Our target is Glutaredoxin 21, from Pentapetalae.

Here is its sequence: MDIVRRLVADRPVVIFSRSTCCMSHSIKTLISSFGANPTVYELDQIPNGKQIERALVQQLGCQPSVPTVFIGQEFVGGDKQVMSLQVRNELGSLLRKAGAIWI

And here is the minibinder we start from: SNMKARILKVQDDPNATAEDYIKILDEFAKMTKDKDVKEVIKLLKKMLKNIRKYLKYAKKIMKRLDKVESPDAELAYMITLAVFAFVIRELRNS

Co-folded model of the target and the binder:
């Protein structure tokens, strides 16, 4: 069982980050502004953070950005990809489809 | 810099208003030499004054941000995200 798949399975929004990343905080705030409650894994603060990072590298085929965002169990990307969804007016609907928000 | 800390603090303040963001943007405009960042700041202020047009301004802002190559790029992204989050929250509450 893939550790990344397990971590995102029951969580509508998952953000993999590091505790020192200001951009990750800003992305969490943006998603929360829709009424969502994102789950944040600060990989530098948890014992299996290196294992998770290695699994992300394998799943994505490259070194993941910080933050790395999953919505509805699907990889979205980092801050630029989330912002792109927002300017296309697609972030709210993606969050609703994932069950992260009701409206 | 102290600007990043101010952005983080205002994002976490439930009583923050559009004017609180405008004060930060005005200070950033004085500090930056980057013409694209100055234009992003101008557009963000217009958005804060007319949140119903947020998509129009957001598209223009992102197009301009893609051109920023200066050291101010990260700060420009941070304040842009903060303003977007504020405006979305205001639109939900209106």
């Amino acid at each position: 069982m893939d550790i990344v798949r397990r971590l995102v399975a029951d969580r509508p929004v998952v953000i993999f980050s590091r505790s020192t990343c200001c951009m990750s905080h800003s992305i969490k705030t943006l998603i929360s502004s829709f009424g969502a409650n994102p789950t944040v894994y600060e990989l530098d603060q948890i014992p299996n953070g290196k294992q998770i990072e290695r699994a992300l590298v394998q799943q994505l085929g490259c070194q993941p950005s910080v933050p790395t965002v999953f919505i509805g169990q699907e990889f979205v990307g980092g801050d630029k990809q989330v912002m792109s969804l927002q300017v296309r007016n697609e972030l709210g609907s993606l969050l609703r489809k994932a069950g992260a928000i009701w409206i | 810099s102290n600007m990043k800390a101010r952005i983080l603090k205002v994002q976490d303040d439930p009583n923050a208003t559009a004017e609180d963001y405008i004060k930060i943007l005005d200070e950033f405009a004085k500090m930056t030499k980057d013409k694209d960042v100055k234009e992003v700041i101008k557009l963000l202020k217009k958005m804060l004054k007319n949140i119903r047009k947020y998509l129009k301004y957001a598209k223009k802002i992102m197009k301009r941000l893609d051109k920023v190559e200066s050291p101010d790029a990260e700060l420009a992204y941070m304040i842009t995200l903060a303003v977007f989050a504020f405006v979305i929250r205001e639109l939900r509450n209106s």

Every structure and every shift in binding that follows is a computational prediction, not a measurement.

The first trial is Lys59→Arg, and this variant is predicted to bind about as tightly as the template, meaning our best design so far. Lys59, in the binder's fourth helix, only grazes the target's Val87. Arginine keeps the positive charge and settles against that valine, but the closer contact seems to add little, so we keep lysine.

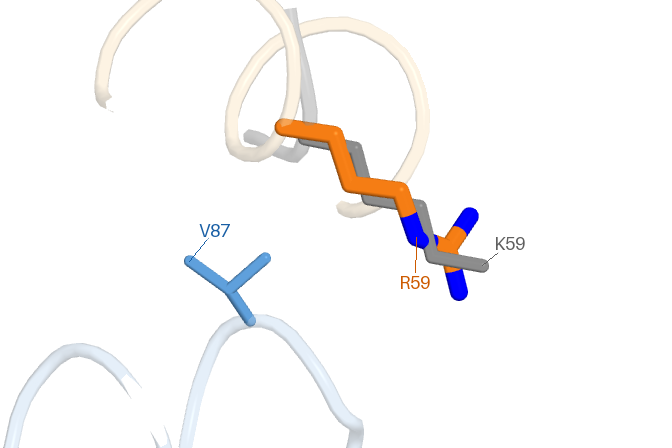
Lys59→Arg beside the target's Val87, with the old side chain in gray, the new one in orange and the target in blue. The close-ups each come from a single predicted structure, whose polar contacts are dashed; the text goes by what most predictions agree on, which may be fewer bonds.

Next, in the binder's first helix, comes Leu8→Gln: probably a worse binder, by prediction. Leucine rests against the target's Cys22 and His25, whereas glutamine keeps only the histidine. A nonpolar side chain is presumably the better partner for the cysteine's sulfur, and leucine stays.

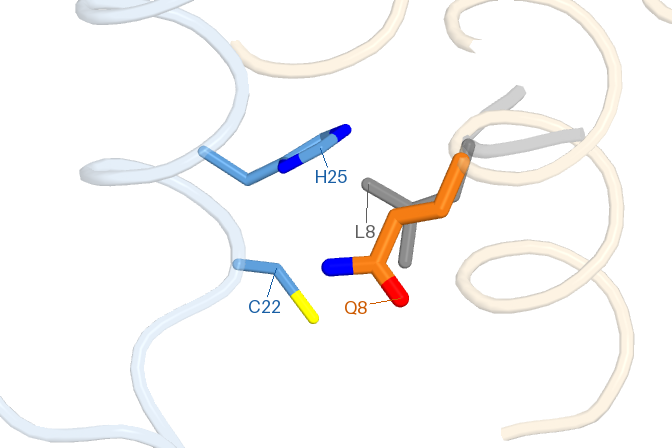
Leu8→Gln, with the target's Cys22 and His25.

One turn along, Gln11→Leu is likely a large setback for predicted binding. Glutamine lies against the target's Thr29. Leucine keeps that contact and adds Ser26, while the binder's Met78 picks up the target's Met23. So more contact need not help. Serine and threonine both carry hydroxyl groups, and the cost may come from covering them with a side chain that cannot form hydrogen bonds.

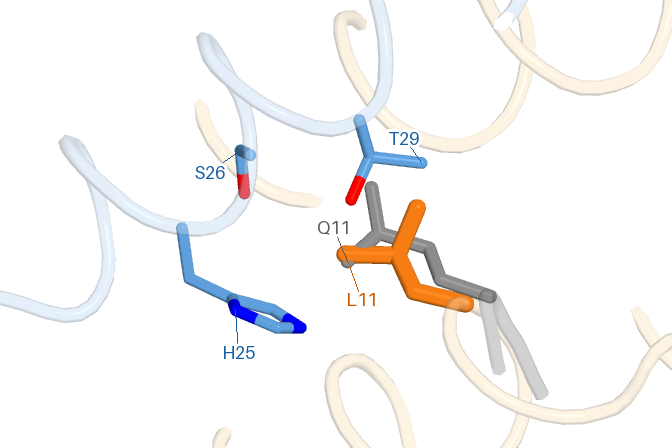
Gln11→Leu near the target's His25, Ser26 and Thr29.

Adding Arg92→Trp to the binder's fifth helix is expected to make binding weaker. Arginine hydrogen-bonds to the backbone of the target's Ser33 and Phe34, and also leans on that phenylalanine. Tryptophan gives all of this up and meets the target's Ile103 instead. Apparently the new hydrophobic contact does not repay the loss.

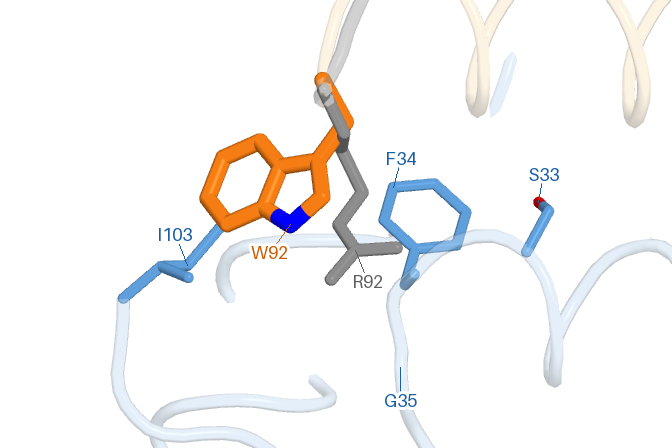
Arg92→Trp, with the target's Ser33, Phe34, Gly35 and Ile103.

Back in the fourth helix, the Leu55→Glu variant is predicted to hold the target about as tightly as the template does. Either side chain sits against the target's Asn89, and the binder's Met78 again gains the target's Met23. This position seems to accept both a greasy and a charged residue, and we continue with leucine.

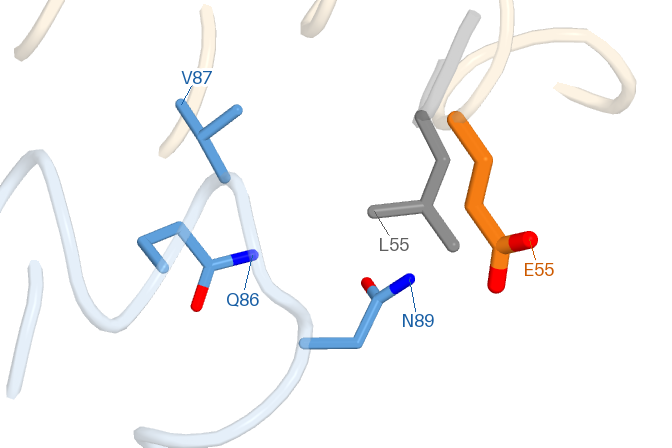
Leu55→Glu alongside the target's Gln86, Val87 and Asn89.

Now Tyr77→Met, in the fifth helix: the prediction is that this is probably a better binder. Tyrosine touches the target's Met23, Lys80 and Met83; methionine keeps just Met23 and Met83. A flexible, nonpolar chain may fit those methionines more comfortably than a rigid ring does. Elsewhere, the binder's Asp12 and Met78 settle against the target's His25 and Met23 respectively, while its Ile88 leaves the target's Gln86. We carry Met77 forward in the new template.

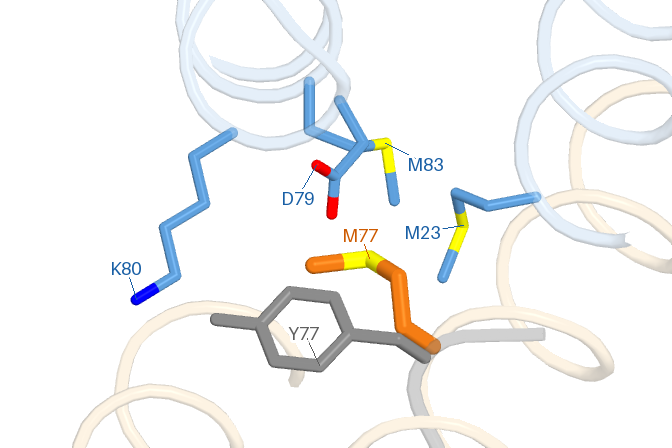
Tyr77→Met among the target's Met23, Asp79, Lys80 and Met83.

Lys4→Phe, in the first helix, is likely a major setback for computed binding. Lysine only brushes the target's Cys22, and phenylalanine finds no lasting partner. Other contacts shift both ways: the binder's Gln11 gains a hydrogen bond and its Leu81 reaches the target's Met23, while Asp12 and Met78 lose the packing they have just acquired. These shifts do not clearly explain so large a drop.

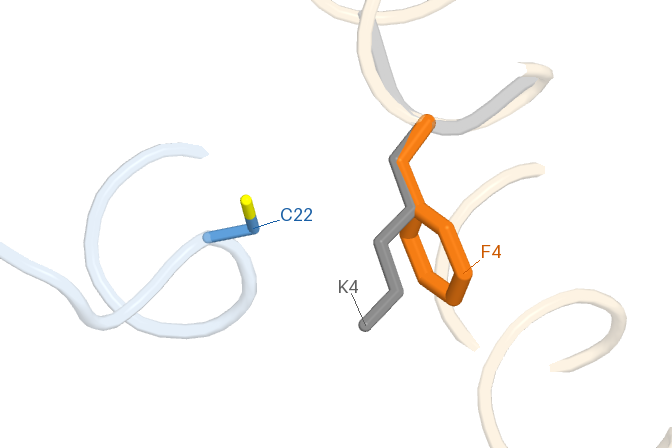
Lys4→Phe and the target's Cys22.

Putting Arg92→Glu into the binder should make predicted binding much weaker. In this template, arginine donates a hydrogen bond to the backbone of the target's Ser33 and rests on Phe34. Glutamate hardly reaches either, and the binder's Asp12 loosens against the target's His25. Taken with the tryptophan result, this suggests that the site favors a long, flexible, positively charged donor that can reach a backbone carbonyl.

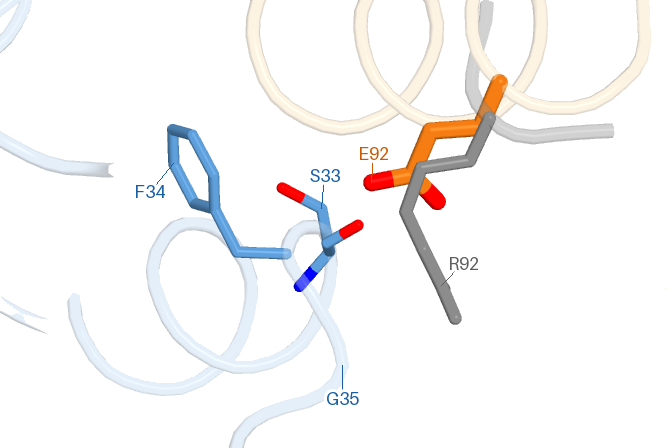
Arg92→Glu beside the target's Ser33, Phe34 and Gly35.

The Met78→Ile variant, altered in the fifth helix, is modelled as binding about as tightly as the template. Isoleucine covers the target's Cys22 and Met23 just as methionine does, so it appears to do the same hydrophobic job. In the binder's first helix, Lys4 gains the target's Cys22, Gln11 hydrogen-bonds to its Ser26, and Asp12 loses packing against its His25. With no clear net gain, methionine stays.

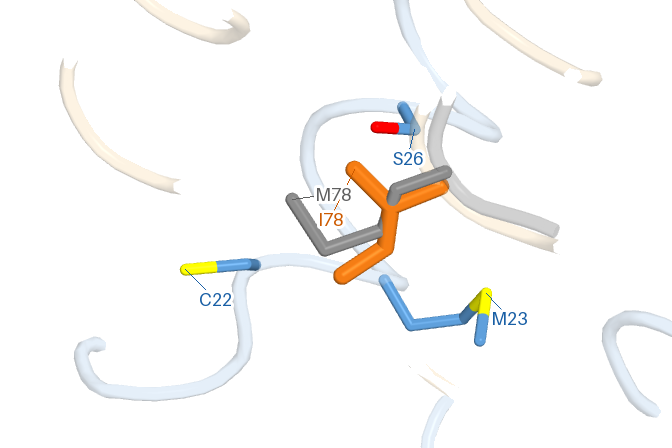
Met78→Ile, with the target's Cys22, Met23 and Ser26.

In the same helix we have a charge reversal, Glu74→Lys: probably neutral for predicted binding. Glutamate skims the target's Met23, and lysine makes only glancing contact with Met23 and Asp79. Elsewhere, the binder's Glu69 forms a salt bridge with the target's Lys80, and binder residues Met62 and Leu65 meet the target's Ser84 and Met83 respectively. These additions bring no evident benefit, and the template is unchanged.

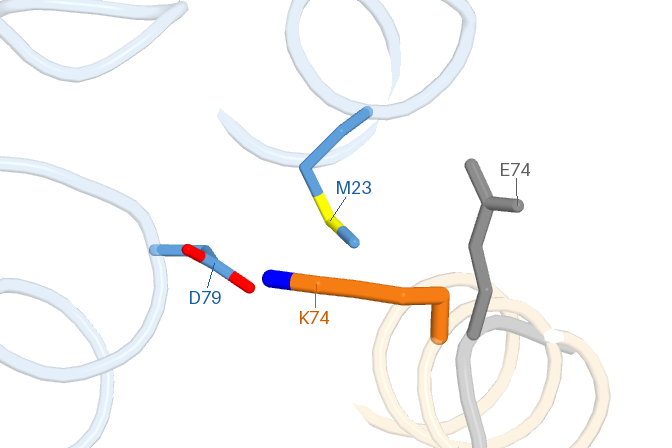
Glu74→Lys near the target's Met23 and Asp79.

Met78→Thr is likely a severe setback for modelled binding. Threonine still touches the target's Cys22 but lets go of Met23. The isoleucine trial makes a useful comparison, because it shows the same shifts at the binder's Lys4, Gln11 and Asp12 without the penalty. Both replacements are also branched near the backbone. That points to threonine being too small or too polar to cover the target's methionine.

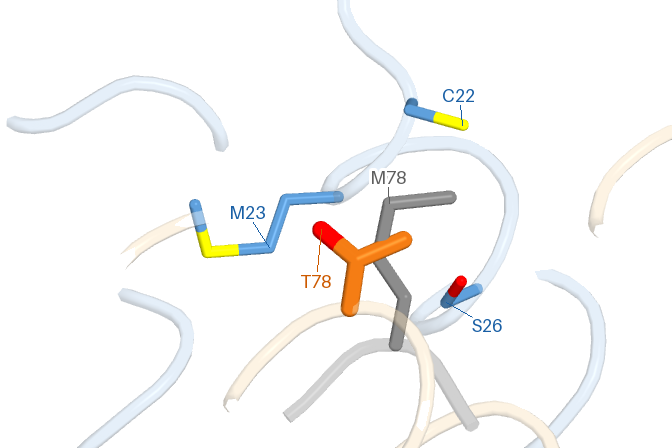
Met78→Thr alongside the target's Cys22, Met23 and Ser26.

Adding Asp12→Asn to the binder's first helix is expected to weaken binding greatly. Aspartate both hydrogen-bonds to the target's His25 and lies against it; asparagine retains only the hydrogen bond. The two are almost the same size, so the missing negative charge is the natural suspect. A carboxylate can be a stronger partner for histidine, especially if the ring is protonated, which we do not know here.

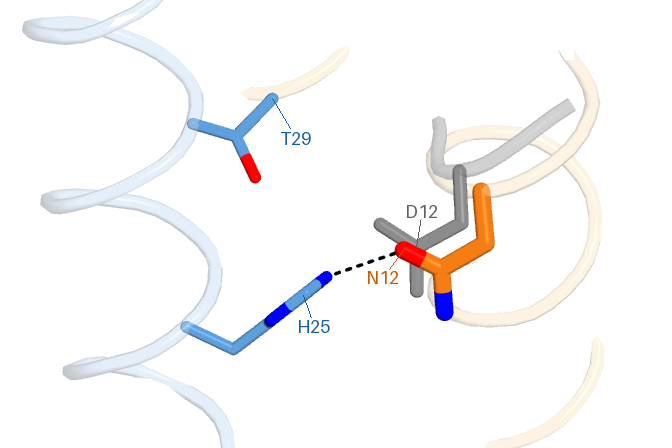
Asp12→Asn, with the target's His25 and Thr29.

At the same position, the Asp12→Ser variant is predicted to bind far less tightly than the template. Serine loses the hydrogen bond and scarcely reaches the target's His25, although the binder's Ile88 regains the target's Gln86. Both uncharged replacements fare badly, whether or not the hydrogen bond survives, which strengthens the case for charge.

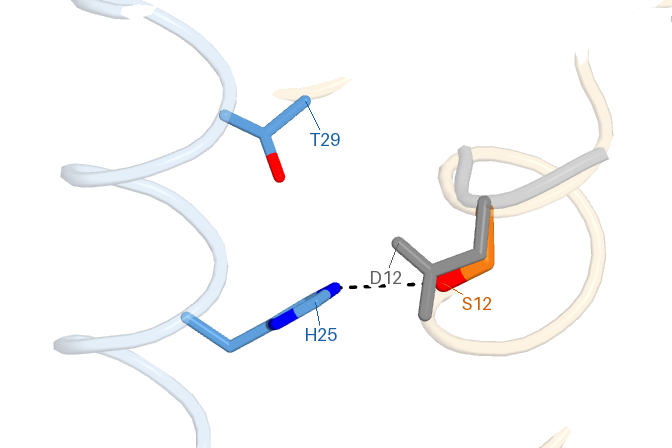
Asp12→Ser beside the target's His25 and Thr29.

Over in the fourth helix is Ala58→Ile: probably a neutral change, according to the calculation. Alanine is only just in touch with the target's Val87, while the larger isoleucine lies against both Gln86 and Val87. As with Lys59→Arg, extra contact at this valine seems to earn little, so we keep alanine.

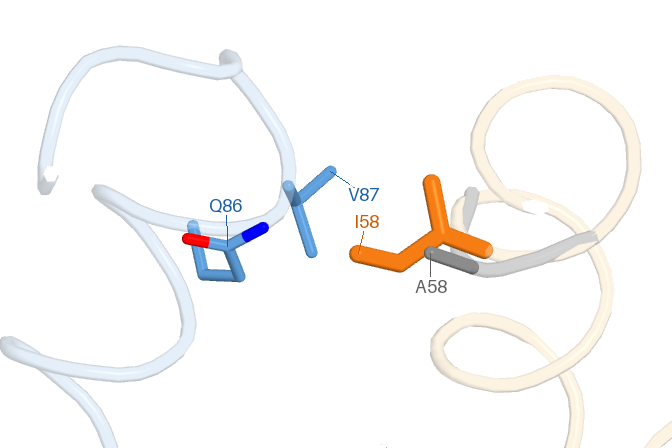
Ala58→Ile near the target's Gln86 and Val87.

Met77→Gln is likely a setback for predicted binding. Methionine spans the target's Met23 and Met83, but glutamine holds only Met23. The binder's Phe84 also comes away from that same Met83, and its Asp12 loses packing against the target's His25. Glutamine is similar to methionine in length and flexibility, so nonpolar character appears to matter here as well as shape.

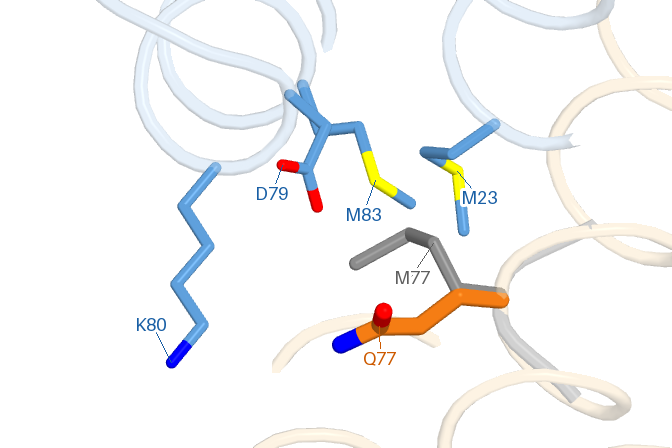
Met77→Gln among the target's Met23, Asp79, Lys80 and Met83.

Adding Leu81→Phe, midway along the binder's fifth helix, should make computed binding tighter. Leucine sits against the target's Ser26, Ile27, Leu30 and Met83. Phenylalanine keeps all of those and extends to Met23 and Asp79, so the ring plausibly fills this largely hydrophobic site more completely. The binder's Gln11 also gains a hydrogen bond to the target's Thr29, and its Phe84 meets the target's Gln86. Phe81 joins Met77 in the template.

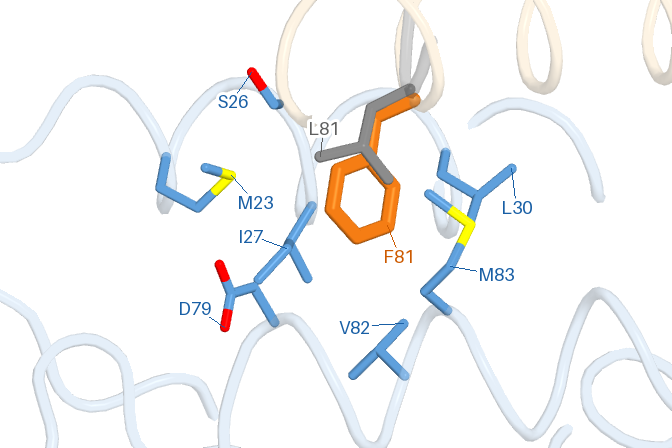
Leu81→Phe, with the target's Met23, Ser26, Ile27, Leu30, Asp79, Val82 and Met83.

The Gln11→Glu variant is expected to bind about as tightly as this new template. Glutamine hydrogen-bonds to the target's Thr29; glutamate bonds to Ser26 instead, while lying against His25, Ser26 and Thr29. Recall how poorly leucine does here on the starting design. The ability to pair with a hydroxyl seems to count for more than which hydroxyl is used. Glutamine stays.

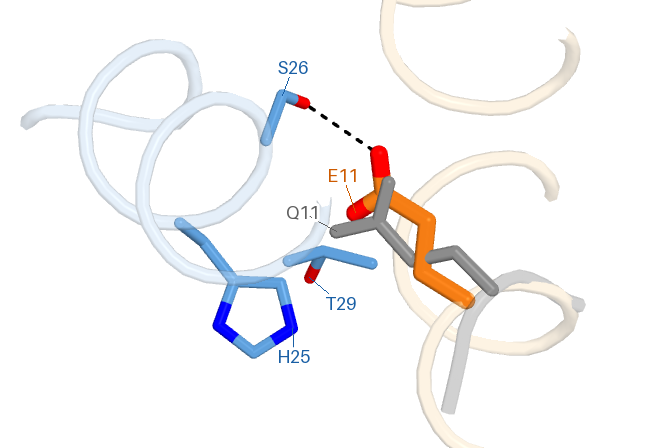
Gln11→Glu alongside the target's His25, Ser26 and Thr29.

Returning to the fifth helix, we have Ile88→Leu: probably a worse binder, as modelled. Isoleucine nestles against the target's Ser33 and Phe34, whereas leucine only brushes Leu30, Phe34 and Gln86. The binder's Phe84 and Arg92 also lose their packing against the target's Gln86 and Phe34 respectively. Leucine and isoleucine are isomers, so the position of the branch probably decides the fit.

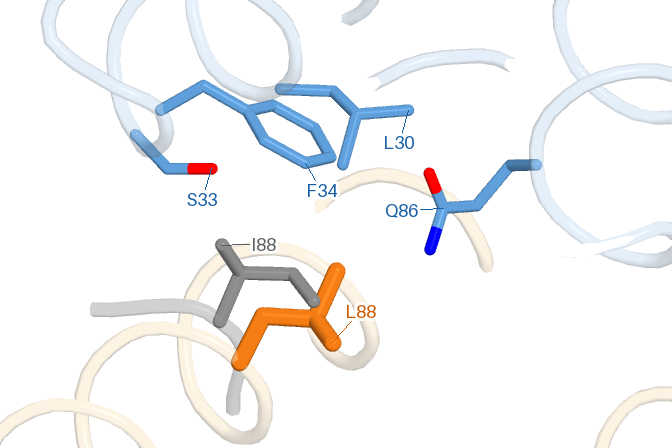
Ile88→Leu among the target's Leu30, Ser33, Phe34 and Gln86.

Ile88→Ala is likely a large setback for computed binding. Its methyl group hardly reaches the target's Ser33 and misses Phe34 altogether. The binder's Phe84 again leaves the target's Gln86, and its Arg89 leaves the target's Ser33. Altering the shape at this position appears costly, and removing the bulk more costly still, so isoleucine stays.

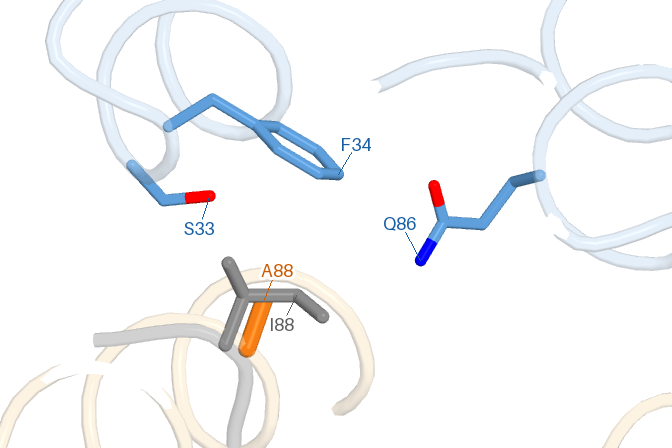
Ile88→Ala, with the target's Ser33, Phe34 and Gln86.

The best design overall therefore carries Tyr77→Met and Leu81→Phe. It is predicted to bind far better than the starting design, and its interface is modelled with confidence.

Here is its sequence: SNMKARILKVQDDPNATAEDYIKILDEFAKMTKDKDVKEVIKLLKKMLKNIRKYLKYAKKIMKRLDKVESPDAELAMMITFAVFAFVIRELRNS

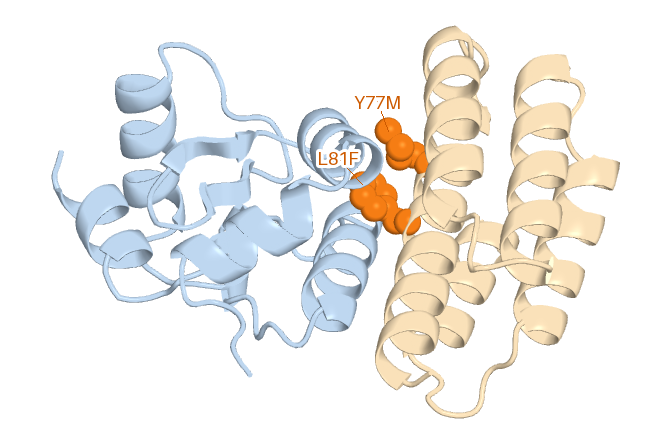
The whole final complex, with the target in pale blue, the binder in pale orange and the binder's changed side chains, Met77 and Phe81, as orange spheres.

So what does this target want from a binder? The predictions favor a hydrophobic face on the binder's fifth helix, laid across the target's Met23, Ile27, Leu30, Phe34 and Met83. That means flexible methionine at position 77, methionine or isoleucine at 78, phenylalanine at 81 and isoleucine at 88. The binder's Phe84 and Ala85 share this face, though no trial varies them.

Around that core, the predictions favor arginine at 92 to reach the target's backbone, leucine at 8 against its Cys22, and glutamine or glutamate at 11 beside its hydroxyl groups. They also favor aspartate at 12, although its contact with the target's His25 is not among those seen in the final structure. Binder positions 55, 58, 59 and 74 look more forgiving, on the evidence of one change each.

The changes to avoid, by these predictions, are polar replacements at 8, 77 or 78, leucine at 11, phenylalanine at 4, loss of the charge at 12, tryptophan or an acid at 92, and a smaller or differently branched side chain at 88.